The surface that this minibinder covered on an acyl-CoA thioesterase from Streptomycetaceae comprised a proline-rich loop, a turn of glycine and alanines, and neighbouring strands and helix bearing basic side chains. All structures and changes in binding described here were computed, and none was measured in the laboratory.

Target sequence: MTPADAPATAVGTVRRRIEHVDTDASGVVHFSRYVSLLETFVLDHFEEHGAGLARIAELGADLAVTELTVRYRRPGAYRDPIVGEVVVEHVGAARVRVAASLLREETNGSRTELASGTLTFAAVHPTTGGPVPLPPTVRHTLKGITPDAARHDTAAH

Starting binder, 79 residues: SDEILKGLSKEEKVDLLIDFFKELLELPIDEKTRRIAEYYIKYFKEKKENGEDVPDEVVKNALKDMFKFLAKYFVPPQF

This is the structural model for those sequences.
Amino acid sequence: MTPADAPATAVGTVRRRIEHVDTDASGVVHFSRYVSLLETFVLDHFEEHGAGLARIAELGADLAVTELTVRYRRPGAYRDPIVGEVVVEHVGAARVRVAASLLREETNGSRTELASGTLTFAAVHPTTGGPVPLPPTVRHTLKGITPDAARHDTAAH
Amino acid sequence: SDEILKGLSKEEKVDLLIDFFKELLELPIDEKTRRIAEYYIKYFKEKKENGEDVPDEVVKNALKDMFKFLAKYFVPPQF
């Protein structure tokens, strides 16, 4: 059996489309919109696993991005169908590092990477903006979907 | 305030503290802070490996240090 039997990627279930507001006058995605789209898919991933911003707020925290990197591969165009591939790389006591890729879905079912990046979130107090630890339930949820934890859980698949 | 940590067991607090001080070591911290973080990581890991109890006072002091270093080093950029 070939490596093709390994999981392809952790592609999210949420589908989106490049909208007019994402594009510049030439009809391609403005570079700053890639950052927003990557963050959107990261937060979609958190929401799907019960660690979305509303849940975090209920537990007394908010998230702030403290660091990001983005690599641009190909231009996105108006109406391109897109999906996010998200990996929670590391969950600490007060920060979460997440890798994400913005993918265009091609008609043949393949995916083309338009951009990728990492985002580091810090847990903050929702009123003061001061740093706090991640709420314990959020921390446990996110640790449960890191590659190492997922590997142990998926050993039963 | 440590209200956000309400309900954690001592063992869960120790695990949190190990993770915190590892995160702290990734930041541009001064040498004194680095030695404190390395001390706590080594101390707590050894206690866990040996199945030894960690005194409540040590956990309390480490949490106090954690919140102090959070405030000092984990401040998000202002935009």

The binder's Ile4, Leu5, Leu8, Phe67 and Leu70 enclosed the target's stretch from Pro131 to Pro136. Its first helix crossed the target's turn at Gly92 to Ala94, with Asp19 pairing with target Arg139 and Lys143, and Glu26 with target Arg95.

The first candidate changed leucine 16 to lysine and proline 76 to glutamate, which was predicted to make binding far weaker. Leu16, in the first helix, had rested against target Ala93 and Arg139, and Pro76, in the tail, against target Val124. Charges may have suited these packing sites poorly, but no reliable bound arrangement emerged to show which mattered.

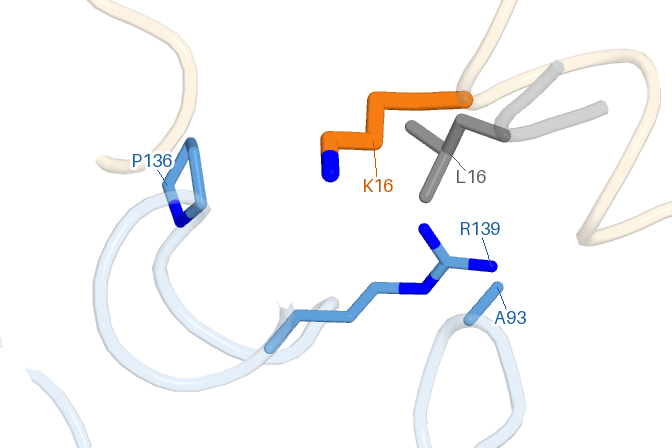
Leucine 16 to lysine near target Ala93, Pro136 and Arg139, with the old side chain gray, the new one orange and target residues blue. These views use one predicted model apiece and draw its polar contacts as dashes; the text follows the consensus of the predictions, so the two can differ.

Given leucine 16 to aspartate and aspartate 19 to tryptophan, the model expected essentially unaltered binding. The binder sat differently, however. Asp16 hydrogen-bonded to target His90 and the Ala93 backbone, while Trp19 lay against target His90, Arg95, Arg97 and Thr120. These contacts perhaps offset the lost salt bridges of Asp19. The starting design remained the running best.

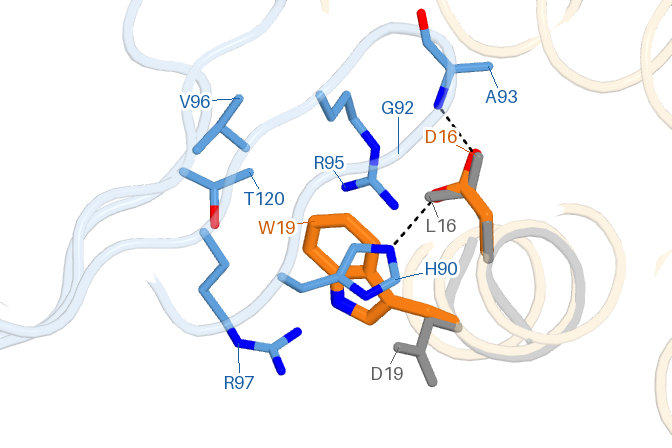
Leucine 16 to aspartate and aspartate 19 to tryptophan near target His90, Ala93 and Arg95, with the old binder laid onto the new pose.

Next came phenylalanine 20 to isoleucine, phenylalanine 67 to methionine and proline 77 to glutamine, and the prediction was sharply reduced binding. The original residues had touched target Ala93, Pro133 and Thr66, respectively. The candidate could not be placed with confidence, possibly because the two aromatic rings had supported both fold and interface.

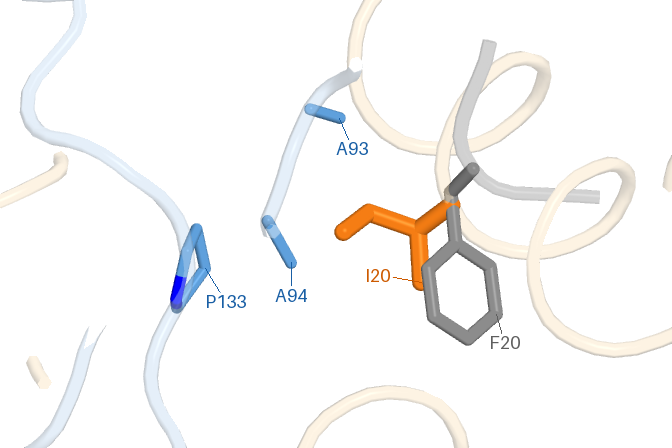
Phenylalanine 20 to isoleucine near target Ala93, Ala94 and Pro133.

Changing isoleucine 4 to tryptophan, glutamate 23 to tyrosine and methionine 66 to leucine made predicted binding far weaker. Ile4 had fitted against target Val132, Pro133 and Pro135, Glu23 had hydrogen-bonded to the target backbone from Ala93 to Arg95, and Met66 had grazed target Pro133. Added bulk or the lost carboxylate could have been responsible, but the new complex was too uncertain to interpret.

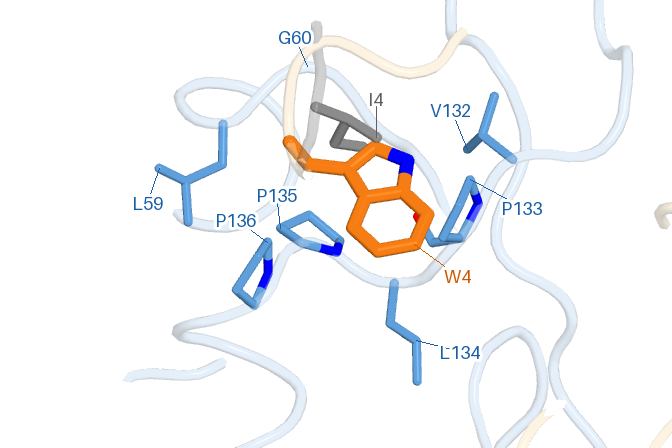
Isoleucine 4 to tryptophan, laid onto the earlier pose, near target Val132, Pro133 and Pro135.

With leucine 16 to isoleucine alone, the model expected improved binding. Ile16 kept the contact with target Arg139 and gave up Ala93, while the binder's Asp19 reached that alanine and its Leu5 gained target Pro136. Branching closer to the backbone may have let the helix settle more snugly. This candidate became the running best.

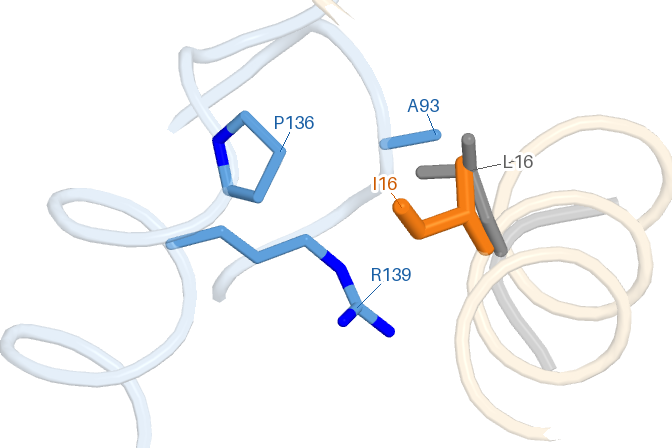
Leucine 16 to isoleucine near target Ala93, Pro136 and Arg139.

For isoleucine 4 to leucine, aspartate 19 to asparagine and proline 77 to tyrosine, the prediction was greatly reduced binding. Leu4 exchanged target Pro135 for Val132, and Tyr77 only brushed target Thr66, where proline had packed. Neutral Asn19 lost the salt bridges to target Arg139 and Lys143, a plausible cause, though it was not tested separately.

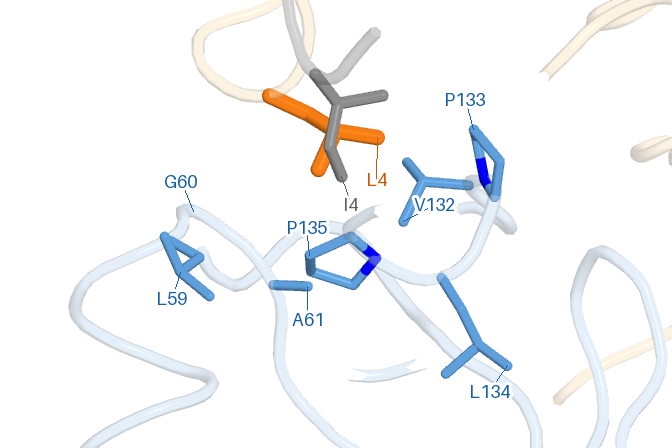
Isoleucine 4 to leucine near target Val132, Pro133 and Pro135.

Mutating phenylalanine 20 to serine, alanine 71 to lysine and phenylalanine 79 to proline made computed binding much weaker, leaving no dependable pose. Phe20 had covered target Ala93, whereas Ala71 and Phe79 had scarcely reached target Pro131 and Val65. Both candidates lacking Phe20 fared badly, which suggested a role for its ring, although each carried other mutations.

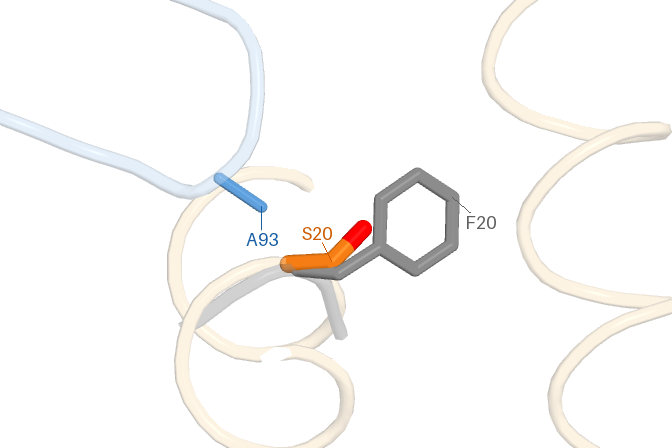
Phenylalanine 20 to serine beside target Ala93.

Given alanine 71 to glutamine, in the third helix, the model expected about the same binding. The longer side chain lay against target Pro131 and hydrogen-bonded to its backbone. Such a bond may only have repaid the cost of displacing water and ordering a flexible side chain. The mutation was not kept.

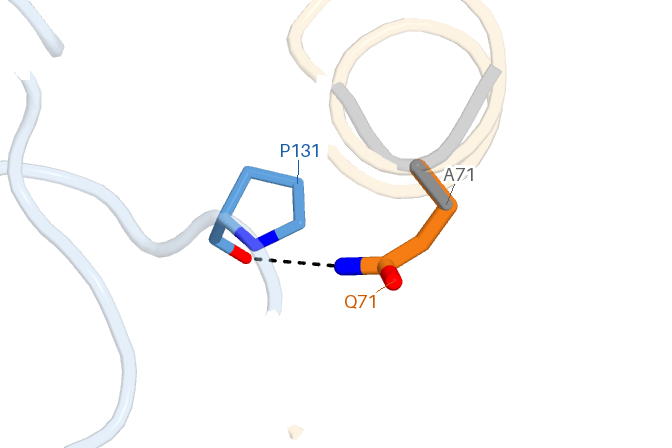
Alanine 71 to glutamine beside target Pro131.

Another candidate combined glutamate 12 to leucine, glutamate 23 to aspartate and alanine 71 to glutamine, and the prediction was enhanced binding. Leu12 skimmed target Pro136 and Arg139, where glutamate had made no steady contact. The shorter Asp23 traded backbone hydrogen bonds at the target's turn for a hydrogen bond to His90 and a salt bridge with Arg95. Gln71 again bonded to target Pro131, but its lack of effect alone pointed toward the other mutations or the combination. All three were carried forward.

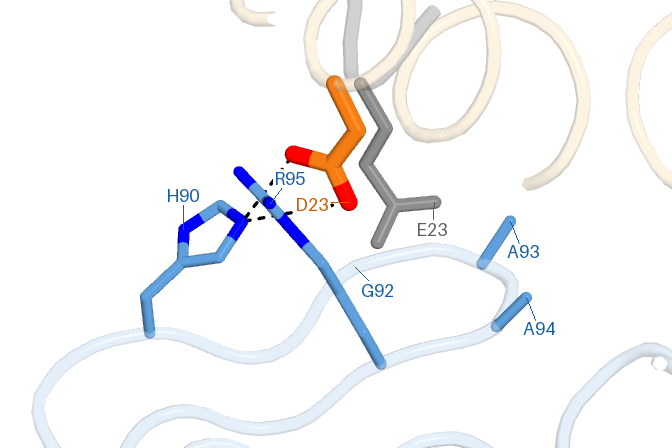
Glutamate 23 to aspartate near target His90, Ala93 and Arg95.

Changing glutamine 71 to lysine made predicted binding little different. Lysine lost the hydrogen bond to target Pro131 and most of the packing there, implying that neither contributed much. The running best retained glutamine.

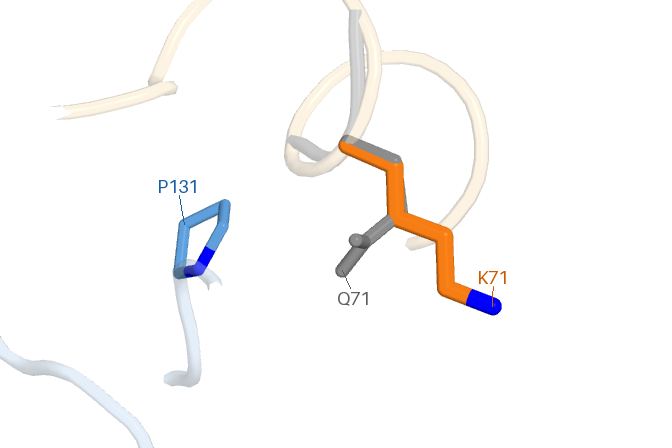
Glutamine 71 to lysine beside target Pro131.

With leucine 8 to isoleucine and leucine 27 to phenylalanine, both in loops, the model expected improved binding. Ile8 preserved the contact with target Pro136. Phe27 lay against target Arg95, which leucine had hardly reached, and the binder's Phe74 regained target Ala94. An aromatic ring can pair favorably with arginine, which offered an explanation, although neither mutation was isolated. Both entered the running best.

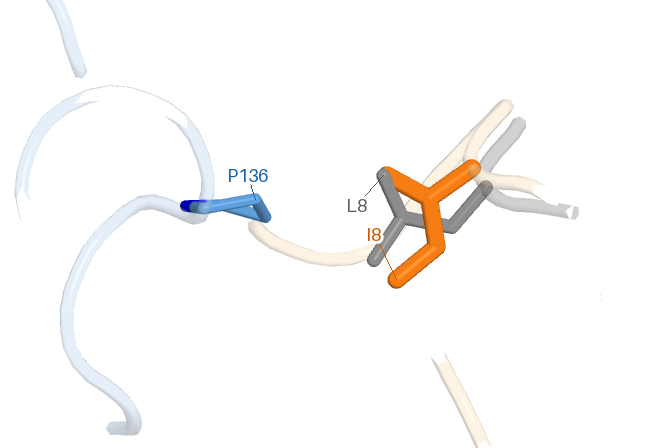
Leucine 8 to isoleucine beside target Pro136.

Glutamine 71 to lysine was examined again in this background, with no appreciable effect predicted. Once more a glancing contact replaced the hydrogen bond to target Pro131, and glutamine stayed.

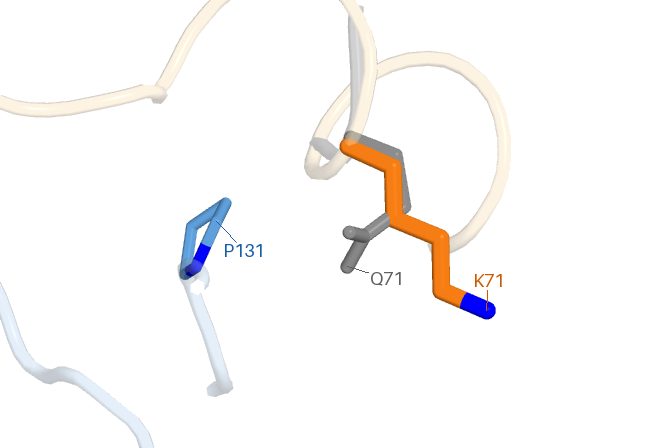
Glutamine 71 to lysine next to target Pro131.

Mutating isoleucine 16 to methionine made modelled binding far weaker. Methionine touched target Ala93 as well as Arg139, and contacts appeared elsewhere, but the binder's Asp23 lost its salt bridge with target Arg95 and its Leu5 left target Pro133. The longer side chain may have shifted the binder away from more valuable interactions.

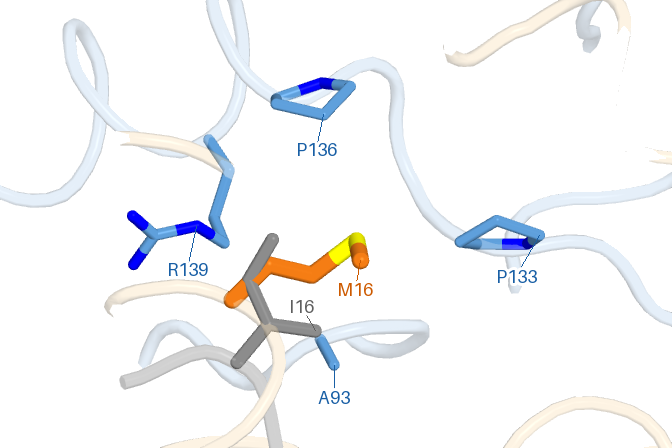
Isoleucine 16 to methionine near target Ala93, Pro133 and Arg139.

Given isoleucine 16 to lysine, the model expected greatly diminished binding and found no convincing pose. Isoleucine had packed against target Arg139, so lysine would probably have brought like charges together, besides adding length as methionine had.

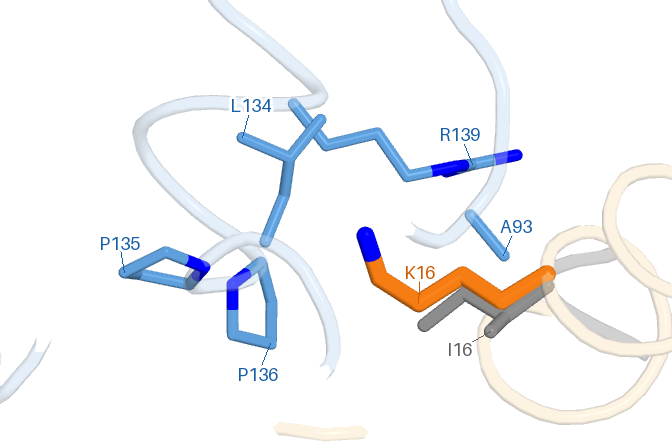
Isoleucine 16 to lysine, laid onto the earlier pose, near target Ala93, Pro136 and Arg139.

For isoleucine 4 to leucine with aspartate 23 to glutamate, the prediction was reduced binding. Leu4 added target Gly60 and Pro133 to its contacts, while the binder's Leu70 lost that proline. Glu23 returned to the backbone of the target's turn and kept the Arg95 salt bridge, but left His90. The contacts did not settle which mutation was responsible.

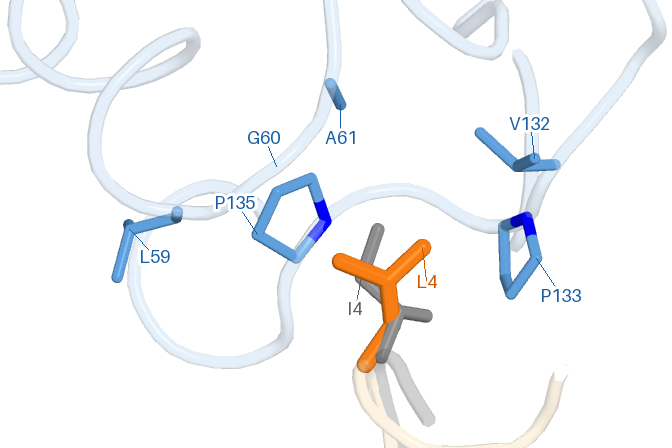
Isoleucine 4 to leucine near target Gly60, Val132, Pro133 and Pro135.

Changing aspartate 23 to alanine made predicted binding far weaker, and the binder could no longer be positioned reliably. A methyl group could supply neither the hydrogen bond to target His90 nor the salt bridge with Arg95, suggesting that the carboxylate had served as an anchor.

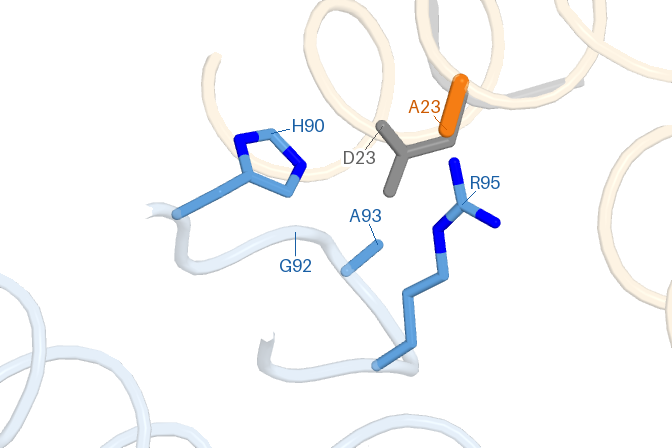
Aspartate 23 to alanine, laid onto the earlier pose, near target His90 and Arg95.

The best design overall carried Ile8, Leu12, Ile16, Asp23, Phe27 and Gln71. Its interface was modelled with confidence, and its predicted binding was far better than that of the start.

Final binder: SDEILKGISKELKVDILIDFFKDLLEFPIDEKTRRIAEYYIKYFKEKKENGEDVPDEVVKNALKDMFKFLQKYFVPPQF

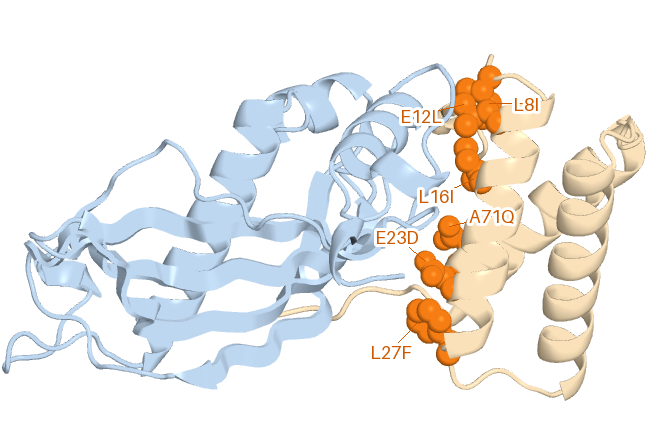
The final complex, with the target pale blue, the binder pale orange and side chains that differ from the start as orange spheres.

The predictions favored a binder that covered the target's prolines with nonpolar side chains and met its basic residues with carboxylates. The clearest preferences were isoleucine at binder position 16, against target Arg139, and an acid at 23, with aspartate reaching target His90 and Arg95. Evidence from combined mutations also supported keeping the binder's Ile4, Asp19 and Phe20, and placing an aromatic ring at 27. Position 71 tolerated alanine, glutamine or lysine. In this pose, the predictions argued against methionine or lysine at 16 and against removing the acid at 23, and additional contacts did not by themselves improve expected binding.